Side-chain substitutions in a minibinder against an Acinetobacter hydrolase

The target is ADP-ribosyl-(dinitrogen reductase) hydrolase from Acinetobacter.

Target sequence: MTCDEPDLEFHFSTQILQKLDEKHGVTIEEVYEAFDNSDGRTLIDTREKHKSNPPTEWFISQTRKGRSLKICYVFDPDTNTIFVKTAYEPNQEEVRIFNKYA

Starting binder sequence: MSKEEIYVELLRVLNSIPIKQLIAFKRESGIKSAMMVRFKFRRRARSLKGALQAKEYLREQRKKVKSSEAQSFIKKMLKAFDKVIEEQEKLARQ

In silico complex, binder last:
């Protein structure tokens, strides 16, 4: 028996699923692909620094078809769960910030 | 340090490690993605027990990995977890 720890889980609330579909046109498969393709470096979202514990983090990665996505999430280390907050195509400034500071 | 500060400090250390070293460790330890490596170690900073488990795991992987890059990753992470253990022990005394 080797399953003493929780498996890594992804959580999408109903509201987040609707936003990803209707506002951003991003599928959950594209979010999984972006996580899978990432080198794992992230930035802490300073706009929410005092609102979140654990903090909101974000990164930019690409889907399998090459679509660039910014993913914002909170990782809860106690439950080993990634709570996806949003995902969308980044603008040029967001790409520049990520490339410079991550 | 608070538990949150310990966690954030480990995140900073993980982010400072050259990606080549992380990728070599990932490959030679059989972990599927870079994100999984980072999440695996970040969650272990949350408690003294978790940090001790991470240290033992790293010692076991050190015996298996072959590349200098993977060895460098392990060395840096062992050093990081020595600090986490020290800080978690301080919290336990408060």
């Amino acid at each position: 028996m080797t399953c003493d720890e929780p498996d890594l889980e992804f959580h999408f609330s109903t509201q987040i699923l609707q936003k990803l579909d209707e506002k951003h046109g991003v599928t959950i498969e594209e979010v999984y692909e972006a996580f899978d393709n990432s080198d794992g470096r992230t930035l802490i979202d300073t706009r929410e620094k005092h609102k979140s514990n654990p903090p909101t983090e974000w990164f930019i990665s690409q889907t399998r078809k090459g679509r660039s996505l910014k993913i914002c999430y909170v990782f809860d280390p106690d439950t080993n769960t990634i709570f996806v907050k949003t995902a969308y195509e980044p603008n040029q400034e967001e790409v520049r910030i990520f490339n410079k500071y991550a | 340090m608070s538990k949150e500060e310990i966690y954030v400090e480990l995140l900073r250390v993980l982010n400072s490690i050259p990606i080549k070293q992380l990728i070599a460790f990932k490959r030679e330890s059989g972990i599927k993605s870079a994100m999984m490596v980072r999440f695996k170690f970040r969650r272990r900073a949350r408690s003294l027990k978790g940090a001790l488990q991470a240290k033992e795991y790293l010692r076991e992987q050190r015996k298996k990995v072959k590349s200098s890059e993977a060895q460098s990753f392990i060395k840096k992470m062992l050093k990081a977890f020595d600090k986490v253990i020290e800080e978690q022990e301080k919290l336990a005394r408060q």

All structures and binding outcomes described here are computed predictions, and none has been measured.

The first round makes I19P/R44A in the starting binder, which serves as the parent. I19, in helix 2, rests against target D39, and R44, in helix 3, forms a salt bridge with target E5. The variant's predicted binding is far stronger than the parent's, and it becomes the new parent. P19 contacts target D39 and R41, while A44 has no steady partner. Binder I23 now reaches target D39, and binder R38 hydrogen-bonds to target T42 and is no longer close to the like charge of target R41. A better fit along this target loop may explain the gain, though neither substitution can be credited alone.

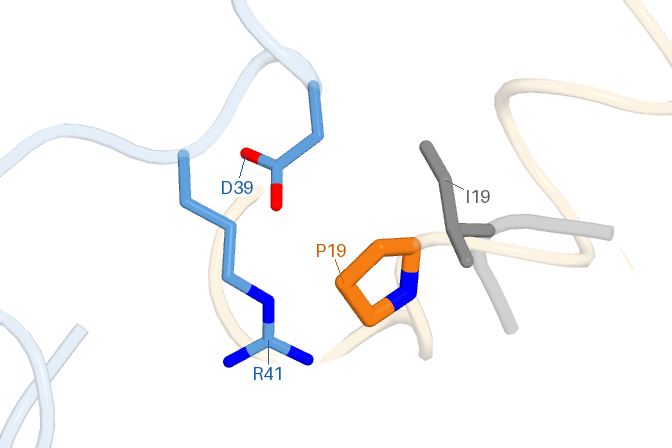
I19P beside target D39 and R41, with the old side chain in gray, the new one in orange and target residues in blue. In every panel, a dashed line is a polar contact in that particular model; only those that persist from model to model count as bonds in the text.

The next round makes A34Q in helix 3, where the alanine lies against target D39. Carrying A34Q, the binder is greatly impaired in predicted binding relative to the parent. Glutamine still touches D39, but binder P19 and I23 lose it, and binder R38 again sits near target R41. The longer side chain probably pushes the loop away from helix 2.

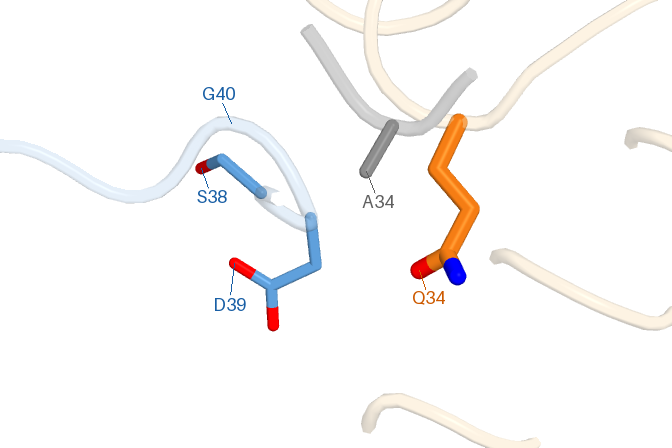
A34Q with target S38, D39 and G40.

I17E/I23H alters a binder loop residue with no steady contact and the helix 2 isoleucine that leans on target D39. In this variant, predicted recognition of the target is poorer than in the parent. E17 gains a backbone hydrogen bond with target R41, but H23 only grazes D39, and binder P19 loses its contact there. The new bond apparently does not repay the lost packing.

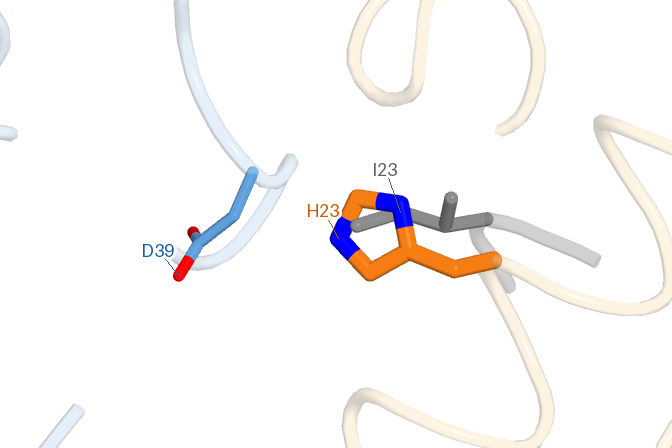
I23H with target D39.

L22M/I23Y changes adjacent helix 2 residues, of which L22 brushes target D39 and I23 sits against it. Binding is predicted to be weaker than the parent's. M22 remains marginal, and Y23 finds no steady contact. Loss of the isoleucine's packing is the likeliest cause, although the two substitutions are not separated.

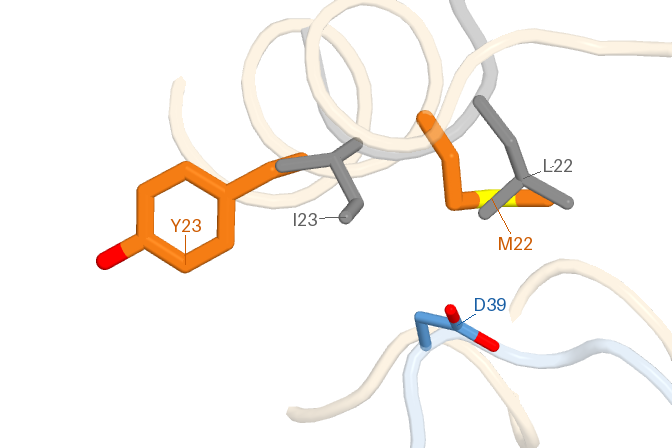
I23Y and L22M with target D39.

F39R replaces a helix 3 phenylalanine nestled among target L8, Y73, F75 and I82. With arginine here, the binder is severely impaired in modelled binding compared with the parent. No reliable bound arrangement emerges, so new contacts cannot be assigned. Presumably this hydrophobic patch cannot compensate for stripping water from a charged group.

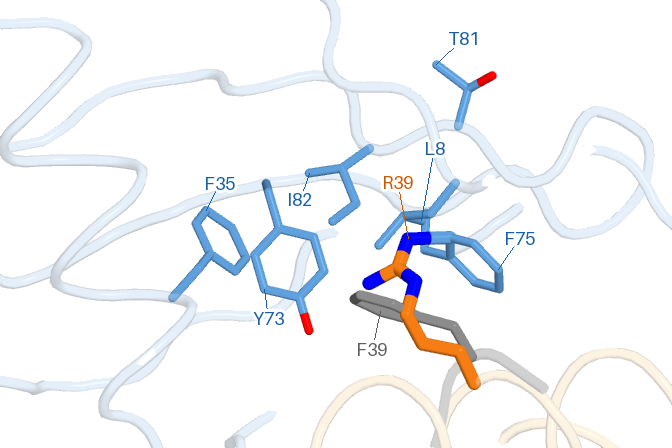
F39R among target L8, F35, Y73, F75 and I82.

L11V shortens a helix 1 side chain that contacts target I44 and E57. Predicted recognition is about equal to that of the parent, which is retained. V11 has no steady contact, binder Y7 leaves target P55, and binder N15 loses its hydrogen bond to the backbone of target T42. The contacts do not explain why these losses cost so little.

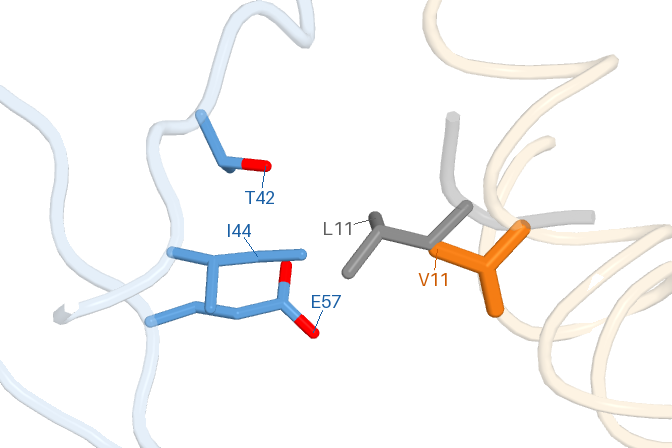
L11V with target T42, I44 and E57.

E4S/M36S/F39L trims three side chains. E4 in helix 1 touches target N53, M36 in helix 3 touches target L8, and F39 occupies the hydrophobic patch. The variant's computed binding is weaker than the parent's. Both serines scarcely reach the old partners. L39 keeps target L8, F75 and I82 but loses Y73, and binder M35 loses target S38 and Y73. Leucine may fill the patch less fully than phenylalanine, though the serines could share responsibility.

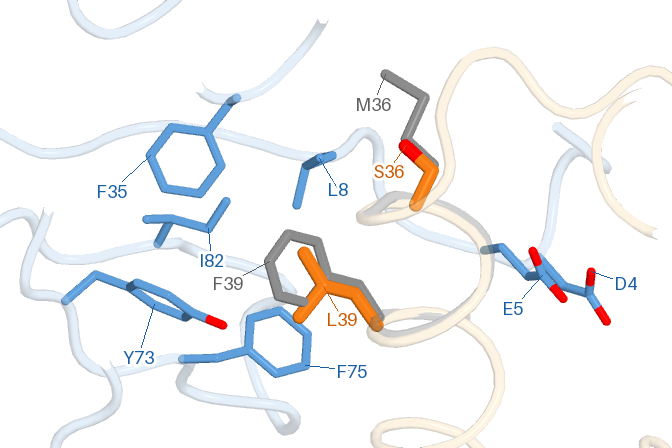
F39L and M36S with target residues including L8, Y73, F75 and I82.

P19E/K32Q/A34K replaces the proline lying on target D39 and R41, a loop lysine without a steady partner, and the alanine against D39. Carrying these, the binder is greatly impaired in predicted binding relative to the parent. E19 places a negative charge beside D39, Q32 remains unengaged, and K34 touches D39 while binder I23 loses it. Repulsion and crowding at the same aspartate plausibly act together.

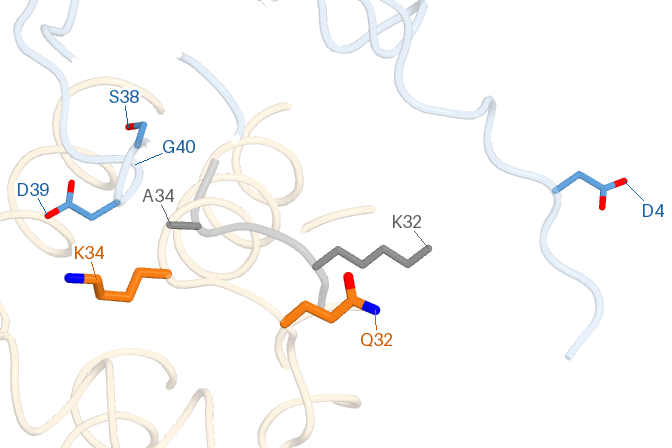
A34K and K32Q with target D4, S38, D39 and G40.

A34L puts a nonpolar side chain in place of the alanine facing target D39. Modelled recognition is poorer than in the parent. Leucine contacts D39, but binder P19 and I23 lose that residue and binder R38 approaches target R41, much as with glutamine. Since polar and nonpolar replacements disturb the same contacts, size seems to be the common problem.

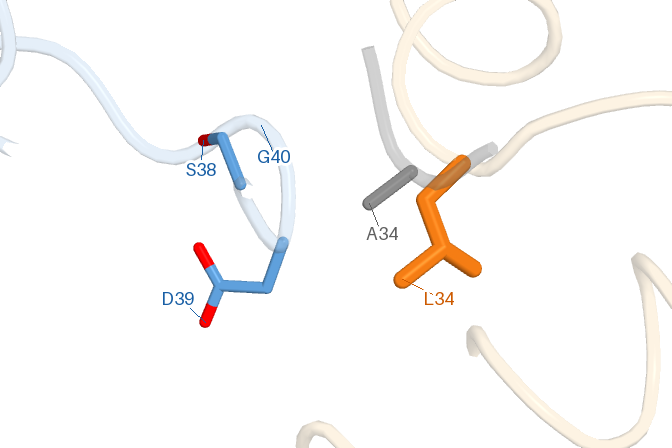
A34L with target S38, D39 and G40.

S33K changes the loop serine just before helix 3, which lightly touches target D36. Predicted binding is far weaker than the parent's. The variant cannot be placed on the target with confidence, so contacts offer no explanation. A nearby aspartate is evidently not enough to make lysine favorable.

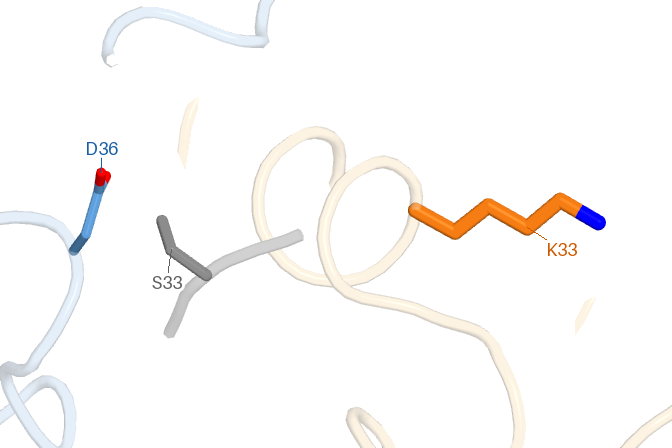
S33K near target D36, with the variant laid onto the parent's pose.

Y7L replaces a helix 1 tyrosine that lies against target P55 and P77 and hydrogen-bonds to the backbone of target F75. Carrying Y7L, the binder is greatly improved in predicted binding and becomes the parent. L7 itself only skims P77. However, binder K3 gains a salt bridge with target D78, and binder N15 bonds to the side chain of target T42 instead of its backbone. The benefit may therefore be indirect, arising from how helix 1 settles in this particular sequence.

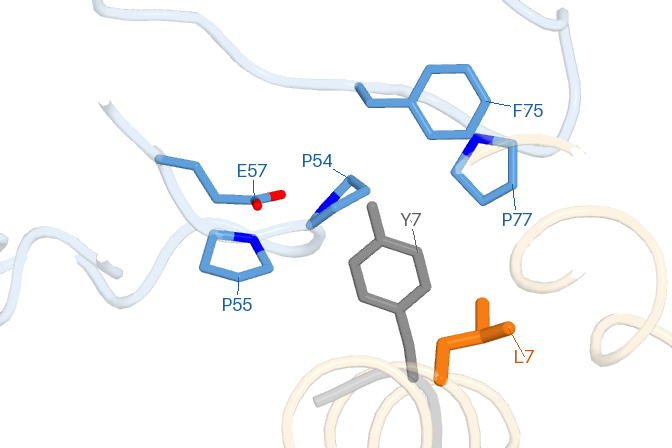
Y7L with target P54, P55, E57, F75 and P77.

P19N/L22Y/I23K recasts the face of helix 2, where P19 contacts target D39 and R41, I23 rests on D39 and L22 grazes it. Predicted recognition is far poorer than in the parent. N19 touches and hydrogen-bonds to D39, but Y22 and K23 hardly reach it, and binder K3 loses its salt bridge. Compact nonpolar side chains seem to suit this loop better than the polar ones tried, despite its charge.

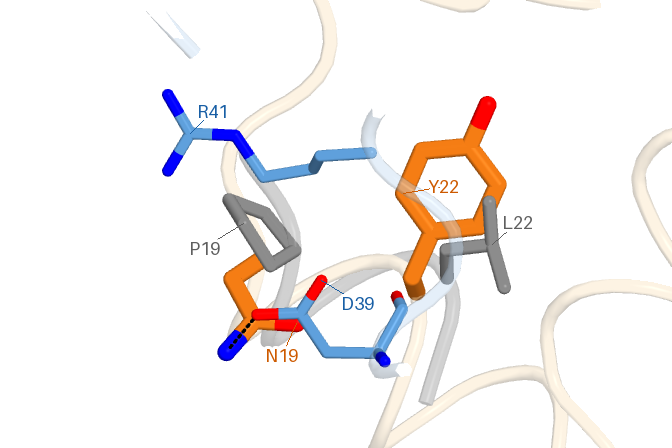
P19N and L22Y with target D39 and R41.

K3N/M35Q/R43Y spans two helices. In helix 1, K3 pairs with target D78. In helix 3, M35 lies among target F35, S38, G40, T42 and Y73, while R43 contacts target P6, F75, P77 and N80 and bonds to the P77 backbone. The variant's computed binding is far weaker than the parent's. N3 loses the salt bridge, Q35 hydrogen-bonds to S38 but gives up T42 and Y73, and Y43 gains target E5 but loses F75 and the backbone bond. An amide may be ill suited to methionine's partly aromatic site, but any of the three could contribute.

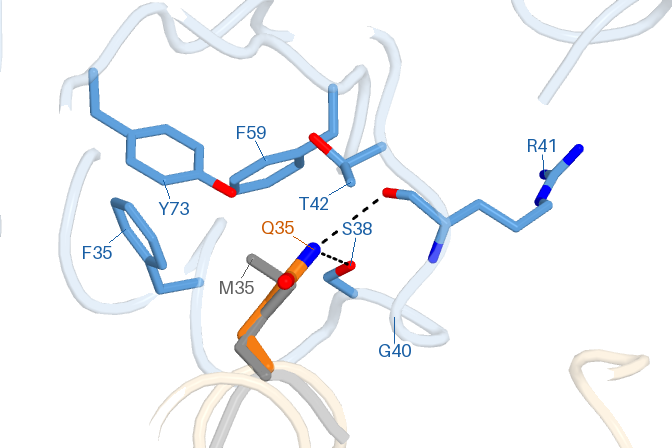
M35Q among target F35, S38, G40, T42 and Y73.

L7Y/S33H/R42L changes two residues in light contact, L7 with target P77 and S33 with target D36, along with helix 3 R42, which pairs with target E57 and rests on target F75. Carrying all three, the binder is improved in predicted binding and replaces the parent. Y7 meets target P54 and P77, H33 lies against D36 and bonds to its backbone, and L42 only brushes F75 and P77. Binder K40 gains a salt bridge with target E5 as binder K3 loses its own. Because leucine was favored at position 7 earlier, the gain probably comes from H33, L42 or the new setting they give the tyrosine.

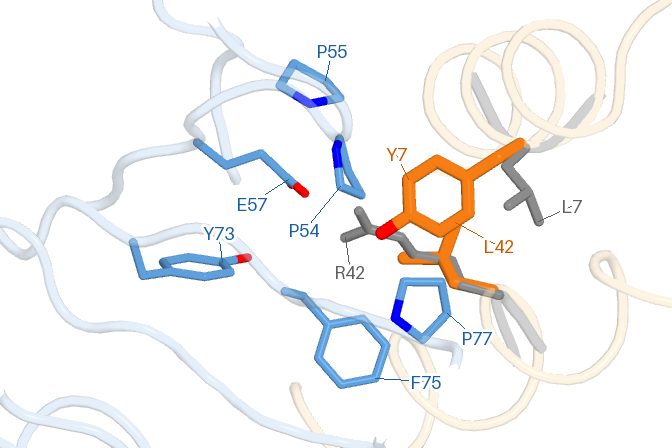
L7Y and R42L with target P54, P55, E57, F75 and P77.

A34N/R38S/Q53L alters the alanine against target D39, a helix 4 glutamine that grazes target M1, and helix 3 R38. That arginine hydrogen-bonds to target T42 and the G40 backbone and forms a salt bridge with target E57. Predicted recognition is poorer than in the parent. Binder S38 scarcely reaches G40, and L53 has no steady partner. N34 bonds to the backbone of target S38, but binder I23 loses D39 and binder H33 loses its hydrogen bond. Both the missing arginine network and crowding at position 34 are plausible causes.

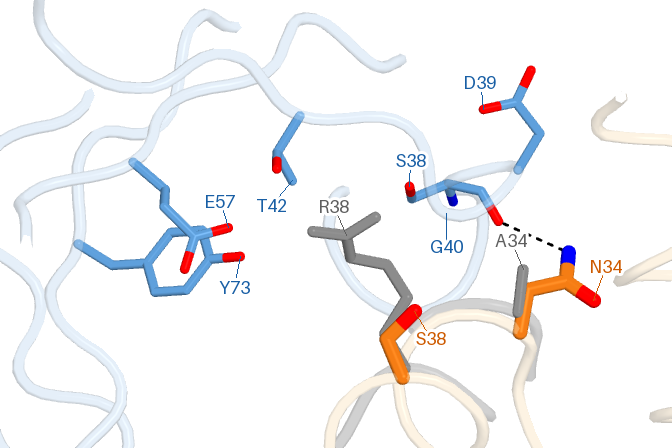
R38S and A34N with target S38, D39, G40, T42 and E57.

A34F sets an aromatic ring where alanine meets target D39. Modelled binding is weaker than the parent's. F34 spreads over target S38, D39 and G40, but binder P19 loses target R41 and binder I23 loses D39. The larger residue appears to gain its contacts at the expense of helix 2.

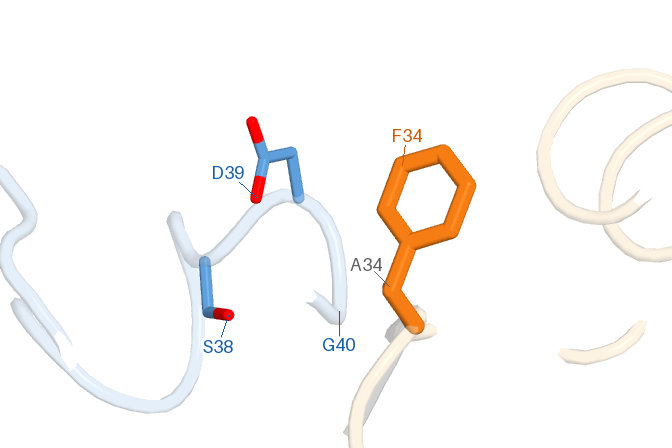
A34F with target S38, D39 and G40.

The best design overall comes from the L7Y/S33H/R42L round. It differs from the start by I19P/S33H/R42L/R44A, position 7 having returned to tyrosine, and is predicted to bind far more strongly, with a confidently modelled interface.

Final binder sequence: MSKEEIYVELLRVLNSIPPKQLIAFKRESGIKHAMMVRFKFLRAARSLKGALQAKEYLREQRKKVKSSEAQSFIKKMLKAFDKVIEEQEKLARQ

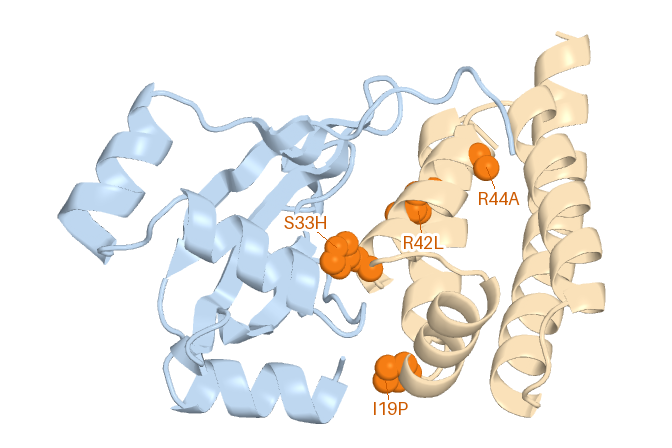
The whole final complex, with the target in pale blue, the binder in pale orange and side chains that differ from the start as orange spheres.

The predictions favor a binder that anchors helix 3 with nonpolar side chains: phenylalanine at 39 against target L8, Y73, F75 and I82, and probably methionine at 35 beside it. Arginines surround this core, with binder R38 engaging target G40, T42 and E57, binder R43 reaching target E5 and N80, and binder R46 pairing with target D78. Support for positions 35, 38 and 43 comes from combined substitutions, and 46 is never varied.

At the target loop around D39, the predictions favor alanine at binder position 34, together with proline at 19 and isoleucine at 23. Every variant with a larger residue at 34 loses the contact between I23 and D39. Histidine is accommodated at binder position 33, position 11 tolerates valine, and the preference at 7 may depend on the surrounding sequence. The salt bridges of binder R42 and R44 appear dispensable. The changes to avoid are arginine at 39, lysine at 33, bulk at 34, and polar replacements that gain a hydrogen bond while giving up close packing on the target loop.